The target is HPr from Eubacteriales, a small phosphocarrier protein of the bacterial sugar uptake system. The binder is a nanobody, numbered sequentially along its chain rather than by an antibody scheme. All structures and effects described here are computed predictions, and none has been checked by experiment.

Target sequence: MKQFEFALQNEHGLHARPAGLFIQTCNKFQSAVSLYKADQKYNGKSMLGILKMAASKGDVIRVEVEGTDESDAIAEIKVLIHSNFGE

Starting nanobody: QVQLVESGGGLVQAGGSLKVSCAASGRTSSINVMAWFRQAPGKEREFVSGIWKPGTAKYADSVKGRFTISRDNTKNTVSLQMDSLKPEDTAVYYCAASLRIPDSISDPDSYGYWGQGTQVTVSS

In silico complex, binder last:
């Protein structure tokens, strides 16, 4: 299992467009992806899960990645987050 | 390449306040996280506080409620306001920066750039 934290920089939060890109990235991999905000767990491969998280700019999100391809998955997830989900 | 220079250290009485600052130069627009660590004589370097690019802060439990970190992206500075200082806060305070998202904001191995440190001494 691998994990990291980040602070969301997107001005309008993790709305449908950045959430969709995150899911597209995560679905390349067999690893499970979990998101944590305020001690609540959300499925990182679920649009409903990500939107229910209601993440806003400045929120600290912890990402957990667990699976046989977790090292490749976390690397690509970090690239996406570094680019502010393409925004 | 990033260079970090700390300033503002000094001697202060217990219960007093002090502000330390860190000026970054070089490729500063790429800095994702800036942080303060401290090292007392004979101890390991420990996390004090960190700040992500949008301004969100994290604090070590030992300084919560007493220290406030702030970041000025236009001047590329990070500051640590230290209130209610105790003798156990005596240390060299180091500024650190990471261009990448660190695995842990509190892990010194996550940071590639460091200042030379500024001495803070709190007398009883």
């Amino acid at each position: 299992m691998k994990q990291f934290e980040f602070a969301l920089q997107n001005e309008h939060g993790l709305h449908a467009r950045p959430a969709g890109l995150f899911i597209q990235t995560c679905n390349k991999f067999q690893s499970a992806v979990s998101l944590y905000k305020a001690d609540q767990k959300y499925n990182g491969k679920s649009m409903l899960g990500i939107l229910k998280m209601a993440a806003s700019k400045g929120d600290v999100i912890r990402v957990e990645v667990e699976g046989t391809d977790e090292s490749d998955a976390i690397a690509e997830i970090k690239v996406l987050i570094h680019s502010n989900f393409g925004e | 390449q990033v260079q970090l220079v700390e300033s503002g250290g000094g001697l202060v009485q217990a219960g007093g306040s002090l502000k330390v600052s860190c000026a970054a130069s070089g490729r500063t627009s790429s800095i994702n996280v800036m942080a303060w660590f401290r090292q007392a004589p004979g101890k390991e370097r420990e996390f004090v506080s960190g700040i992500w690019k949008p301004g969100t802060a994290k604090y070590a439990d030992s300084v919560k409620g007493r220290f406030t970190i702030s970041r000025d992206n236009t001047k590329n500075t990070v500051s640590l306001q230290m209130d209610s200082l105790k003798p156990e806060d005596t240390a060299v305070y180091y500024c650190a920066a990471s261009l990448r998202i660190p695995d842990s904001i509190s892990d010194p191995d996550s940071y590639g750039y460091w200042g030379q440190g500024t001495q803070v001494t709190v007398s009883s």

The site on the target spans a strand running from Q3 to L8, the neighbouring Q9, a patch formed by K57, G58 and V60, and a helix bearing I74, K78, I81 and H82, with N84 just beyond. The nanobody meets it mainly through CDR2 and CDR3. Each mutant is built on the running best and compared with it, beginning with the starting design.

Q: What does P54F/P102G, which replaces a proline in both CDR2 and CDR3, do to the starting design?

A: It is predicted to bind far worse. Binder P54 rests against target A7 and Q9, while P102 only grazes target F4 and E5. The mutant cannot be placed reliably. Losing two prolines may loosen both loops, and phenylalanine may be too bulky, but the two effects cannot be separated.

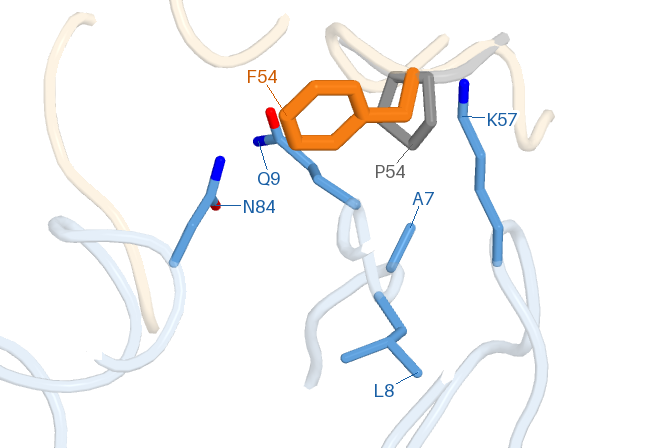
P54F laid onto the earlier pose near target A7, Q9 and K57, with the old side chain gray, the new one orange and target residues blue. Here and below, any dashes link polar atoms that lie close in one sampled model; some don't hold up in repeat predictions, and the text doesn't count them.

Q: How does I101S in CDR3 fare?

A: Predicted binding is reduced. Binder I101 nestles against target F4 and I81, and with serine there is no dependable pose. A small polar side chain probably covers this hydrophobic patch poorly.

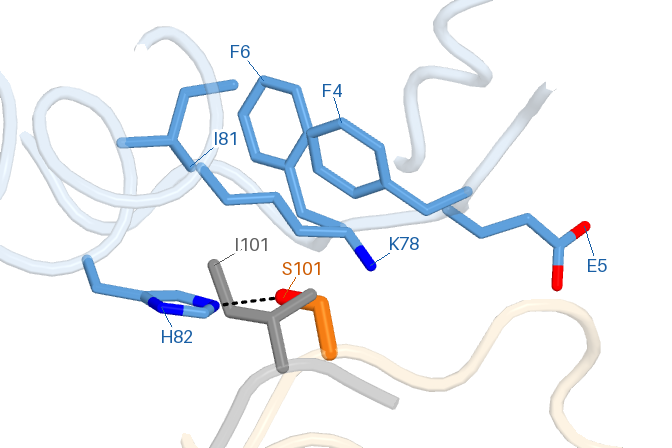
I101S beside target F4, K78 and I81.

Q: What happens with T56V in CDR2?

A: The modelled interface deteriorates. Binder T56 hydrogen-bonds to the backbone of target G58 and touches V60, whereas the valine mutant has no clear placement. Valine has nearly the shape of threonine but no hydroxyl, which suggests that the hydrogen bond matters.

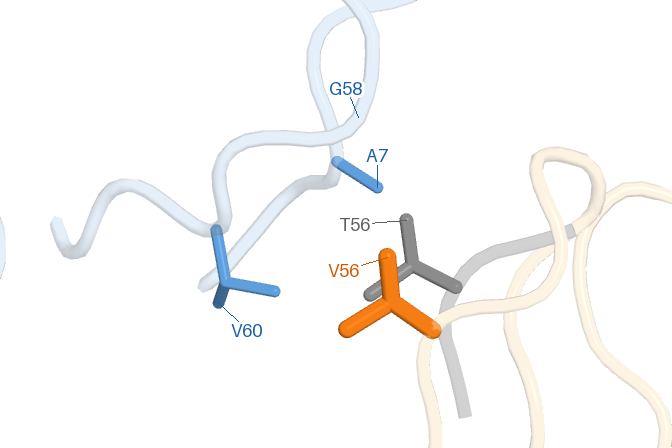
T56V near target A7, G58 and V60.

Q: What follows from N32D/K53R, in CDR1 and CDR2?

A: The pair is predicted to bind better and becomes the running best. Binder N32 only brushes target Q9 and H82, but D32 hydrogen-bonds to H82, a natural partner for a carboxylate. R53 lies against target Q9 as the lysine did. Elsewhere, binder I101 gains contact with target K78, including a hydrogen bond through its own backbone. Neither swap can be credited alone.

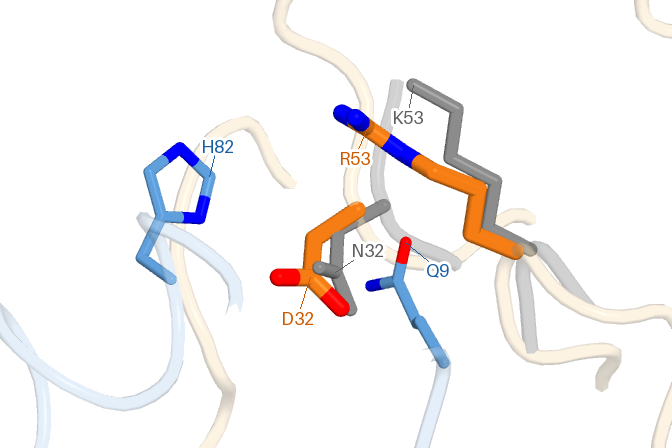
N32D and K53R with target Q9 and H82.

Q: What is the effect of T56N on this design?

A: It is predicted to be very harmful. Binder T56 supplies a hydrogen bond to the backbone of target G58, and with asparagine the complex is left uncertain. Polarity alone seems insufficient: the position may need a hydroxyl at just the reach of threonine.

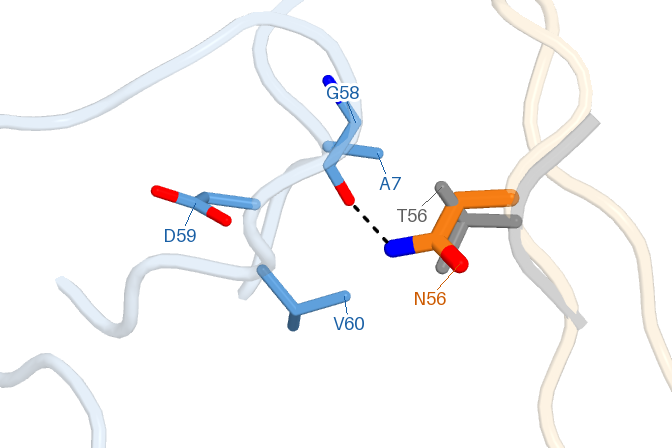
T56N near target A7, G58, D59 and V60.

Q: Where does S30K/S110E, in CDR1 and CDR3, lead?

A: Predicted binding is improved, and both swaps join the running best. Binder residue 30 only skims target H82 before and after, and residue 110 has no lasting target contact in either form. The gains lie elsewhere: binder R53 hydrogen-bonds to target Q9 and the backbone of H82, and binder T56 touches target A7. The swapped residues' own contacts do not explain the result.

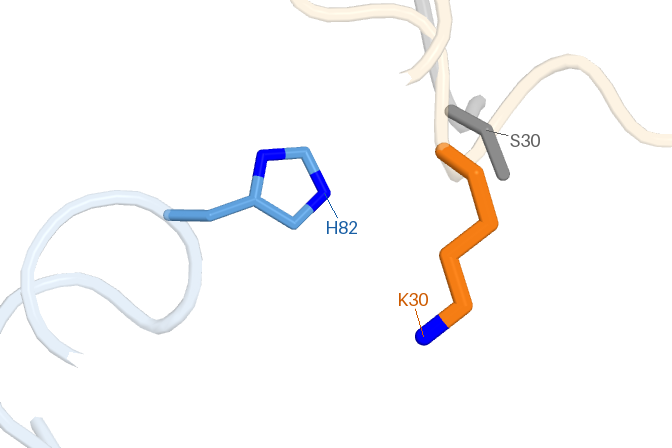
S30K beside target H82.

Q: How does the design respond to D103W in CDR3?

A: It is predicted to bind much worse. Binder D103 forms a salt bridge with target K78, which tryptophan trades for contact with target F4, I74 and K78. Binder D32 and I101 pick up contacts with target Q9 and F6, respectively, but D32 and R53 lose contacts with H82, and W52 loses F6. The extra hydrophobic surface apparently cannot make up for the charge pair and the disturbance nearby.

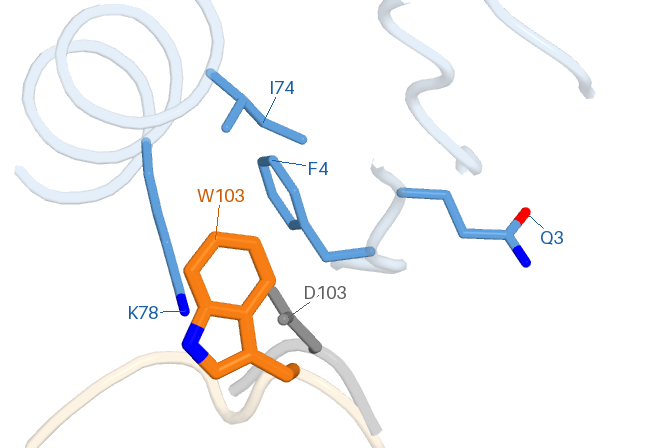
D103W with target F4, I74 and K78.

Q: What about I101M/D103T, both in CDR3?

A: The modelled interface deteriorates sharply. Binder M101 keeps most of the isoleucine's contacts, exchanging target H82 for F6. T103 gives up the salt bridge with target K78 and hydrogen-bonds to the backbone of Q3, while binder P102 gains a backbone hydrogen bond with target E5. Meanwhile binder R53 loses its bonds to target Q9 and H82, and D32 no longer rests against H82. The missing salt bridge is a plausible cause, though methionine may contribute.

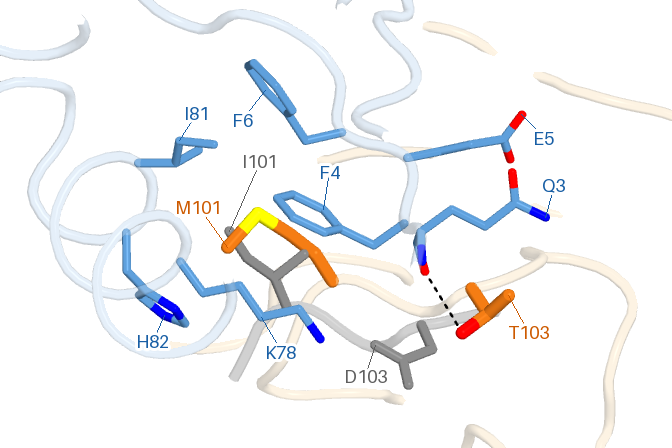
I101M and D103T with target Q3, F4, F6, K78 and I81.

Q: What does I101V do?

A: This swap is predicted to be helpful and is carried forward. Like isoleucine, binder V101 touches target F4, K78, I81 and H82 and keeps the backbone hydrogen bond to K78. Unchanged contacts cannot account for the gain, although a side chain one carbon smaller, still branched and hydrophobic, may fit more comfortably.

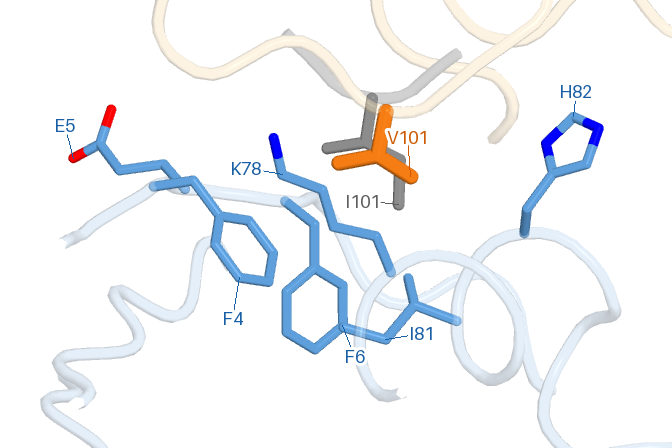
I101V among target F4, K78, I81 and H82.

Q: What comes of R53A in CDR2?

A: Predicted binding is greatly reduced. In the running best, binder R53 lies along target Q9 and H82 and hydrogen-bonds to Q9, N84 and the backbones of I81 and H82. The alanine mutant finds no convincing pose. Arginine's hydrogen-bond donors suit the exposed carbonyls at a helix end, and a methyl group offers no substitute.

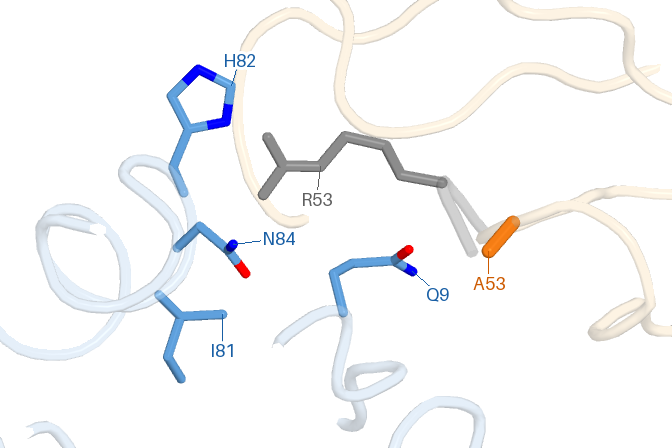
R53A with target Q9, I81, H82 and N84.

Q: How does W52F/V101Q, in CDR2 and CDR3, turn out?

A: It is predicted to bind far worse. Binder W52 spreads over target E5, F6, A7 and V60, while V101 sits between target F4 and the helix. No trustworthy complex emerges for the mutant. A smaller ring may cover the strand less well, and glutamine brings a polar group to a hydrophobic patch, so either swap could be responsible.

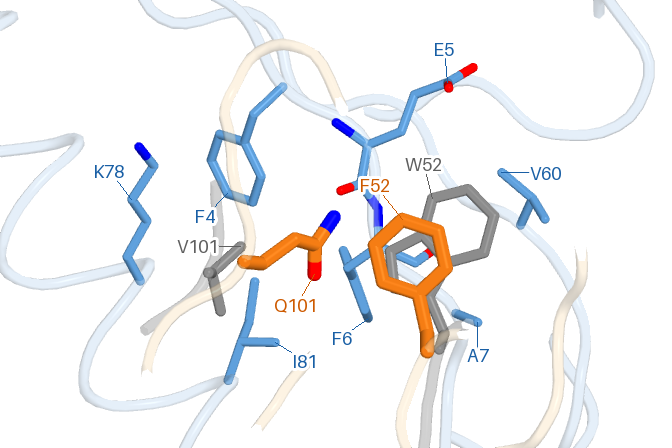
W52F and V101Q laid onto the earlier pose near target F4, A7, V60 and I81.

Q: What is the outcome of D103P?

A: It is predicted to be strongly harmful. Proline cannot reproduce the salt bridge from binder D103 to target K78, and the binding mode becomes uncertain. Its ring may also strain CDR3, but loss of the negative charge is what it shares with tryptophan and threonine here.

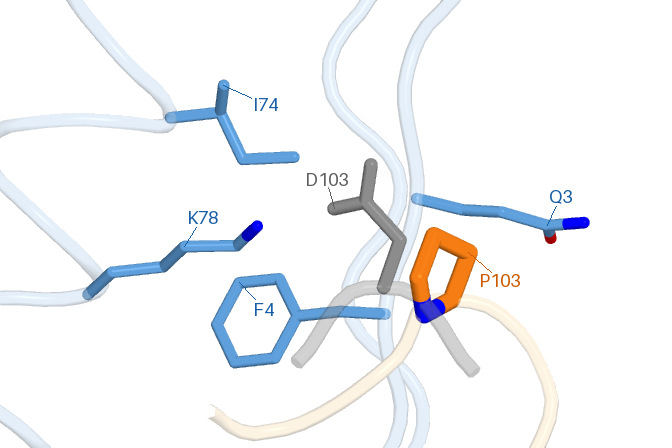
D103P near target F4, I74 and K78.

Q: What happens when CDR2 takes P54K?

A: The modelled interface deteriorates markedly. Binder P54 tucks against target A7, Q9, K57 and G58, and with lysine the nanobody has no settled position. Proline probably supplies both a compact fit and a fixed loop shape. A positive charge near target K57 may add to the cost.

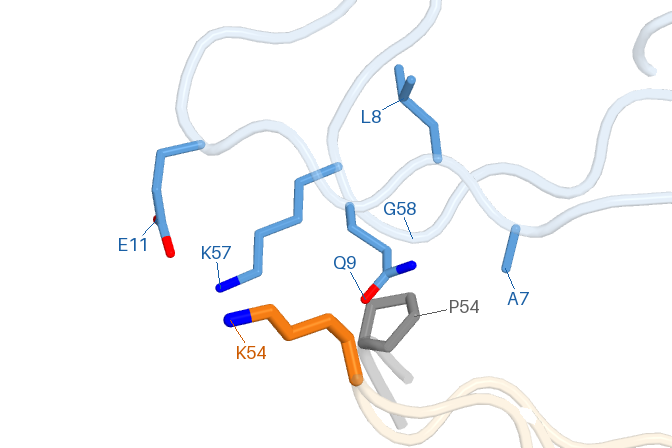
P54K near target A7, Q9, K57 and G58.

Q: And R53T?

A: Predicted binding is again greatly reduced, and the mutant cannot be positioned with any assurance. Threonine can hydrogen-bond, but it is probably too short to span target Q9, I81, H82 and N84 as binder R53 does. Together with alanine, it suggests that reach matters here.

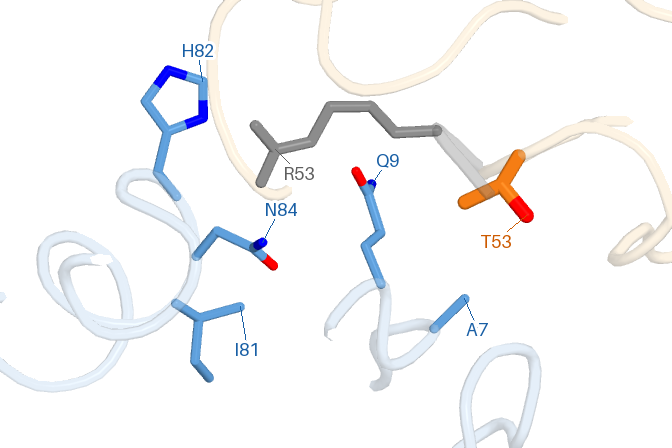
R53T with target Q9, I81, H82 and N84.

Q: What does K30S/P54N, in CDR1 and CDR2, bring?

A: The mutant is predicted to bind much worse, and its placement is doubtful. In the running best, binder K30 hydrogen-bonds to target H82 through its backbone, which serine could also do in principle. Asparagine removes the proline ring seated against target A7, Q9, K57 and G58. The result with P54K makes that the likelier cause, without clearing K30S.

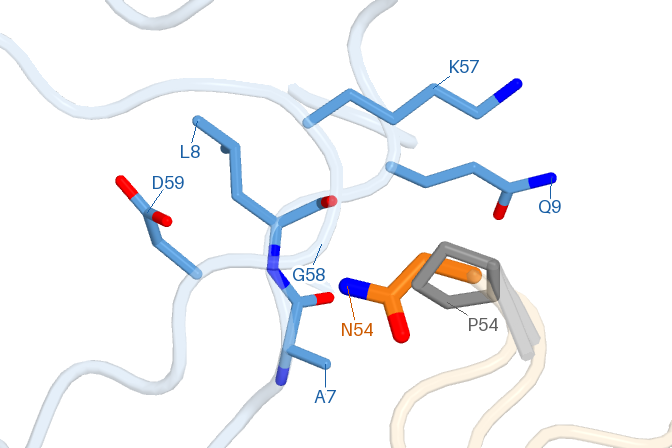
P54N laid onto the earlier pose near target A7, Q9, K57 and G58.

Q: How does T56D compare with the running best?

A: It is predicted to be very harmful. Binder T56 touches target A7 and bonds to the backbone of G58, whereas D56 holds no consistent target contact and the nanobody adopts a different pose. Like valine and asparagine, aspartate lacks the hydroxyl that seems to secure this part of CDR2.

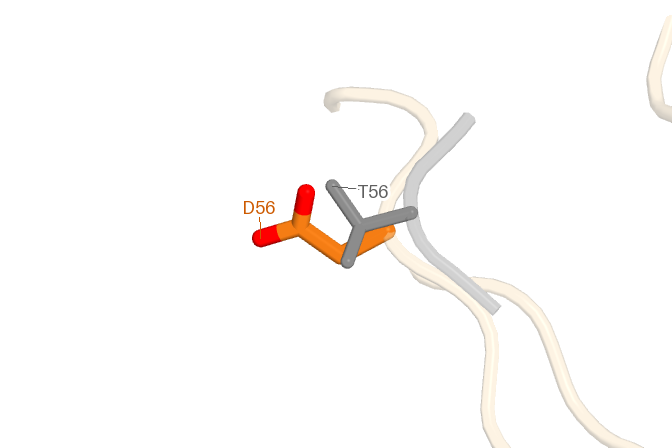
T56D with the old binder laid onto the new pose, where no target residue is close enough to be drawn.

Q: What results from P54G/L99Y, in CDR2 and CDR3?

A: The modelled interface deteriorates severely. Of the proline's contacts with target A7, Q9, K57 and G58, binder G54 retains only a faint one with Q9. Binder residue 99 only grazes target H82, whether leucine or tyrosine. The visible loss is therefore at position 54, although a cost from tyrosine cannot be excluded.

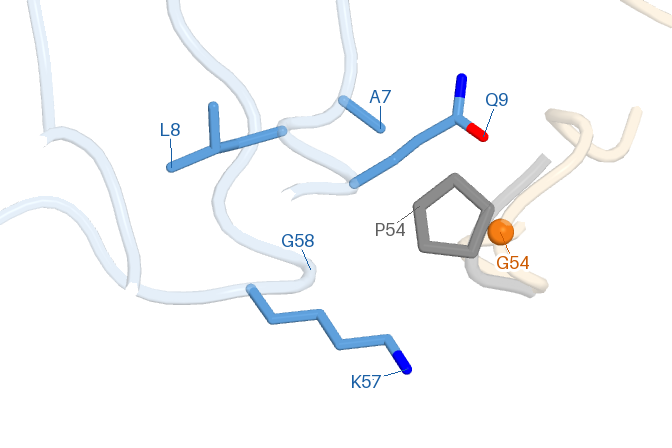
P54G near target A7, Q9, K57 and G58.

Q: What does D32Y/V101I, in CDR1 and CDR3, do?

A: It is predicted to bind worse. Binder Y32 still touches target H82 but lacks the aspartate's hydrogen bond, while I101 makes the same contacts as valine. Binder W52 also loses target E5 and F6, and R53 loses its hydrogen bond to Q9. Because V101I reverses a swap predicted to help, tyrosine cannot take all the blame.

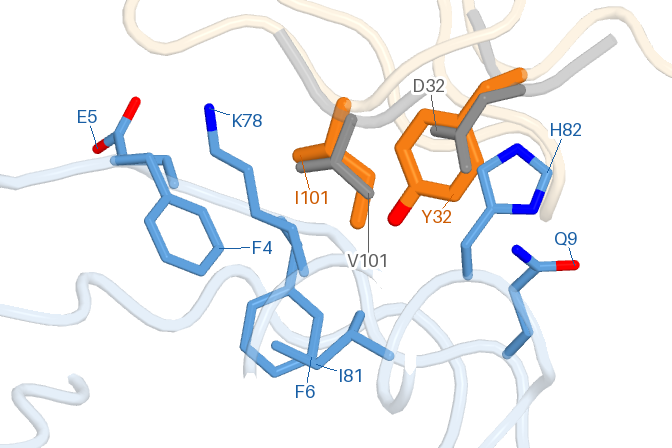
D32Y and V101I with target F4, Q9, K78, I81 and H82.

The best design overall carries S30K/N32D/K53R/I101V/S110E. It is predicted to bind far better than the starting nanobody, though confidence in its modelled interface is only moderate.

Final nanobody: QVQLVESGGGLVQAGGSLKVSCAASGRTSKIDVMAWFRQAPGKEREFVSGIWRPGTAKYADSVKGRFTISRDNTKNTVSLQMDSLKPEDTAVYYCAASLRVPDSISDPDEYGYWGQGTQVTVSS

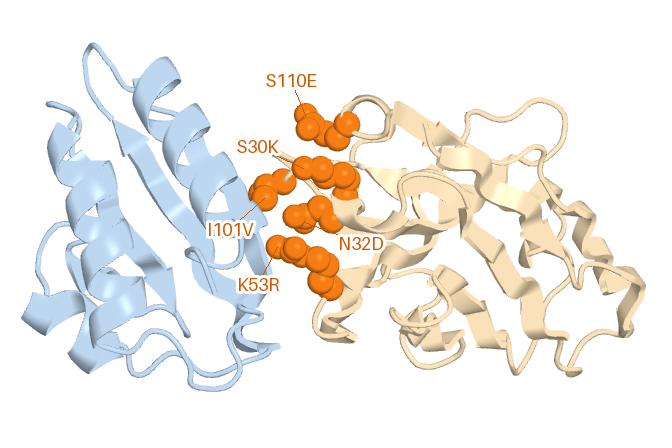
The whole final complex, with the target pale blue, the binder pale orange and side chains that differ from the start as orange spheres.

So what does this target want from a binder? In CDR2, the predictions favor a long hydrogen-bond donor, R53, reaching target Q9, N84 and the backbone at the helix end. They also favor a compact, rigid P54 against target A7, Q9, K57 and G58, and the hydroxyl of T56 at the backbone of G58. Binder W52 provides a broad aromatic cover for the target strand, though it is never changed on its own.

In CDR3, they favor a small, branched hydrophobic residue at 101 against target F4 and I81, with valine ahead of isoleucine, and the negative charge of D103 opposite target K78. In CDR1, D32 offers a hydrogen bond to target H82. The support for D32, K30 and E110 comes only from paired swaps, and E110 makes no lasting contact with the target.

The predictions argue against shortening binder residue 53 to alanine or threonine, replacing P54 or T56, putting a polar side chain at 101, and trading the salt bridge at 103 for bulk or other contacts.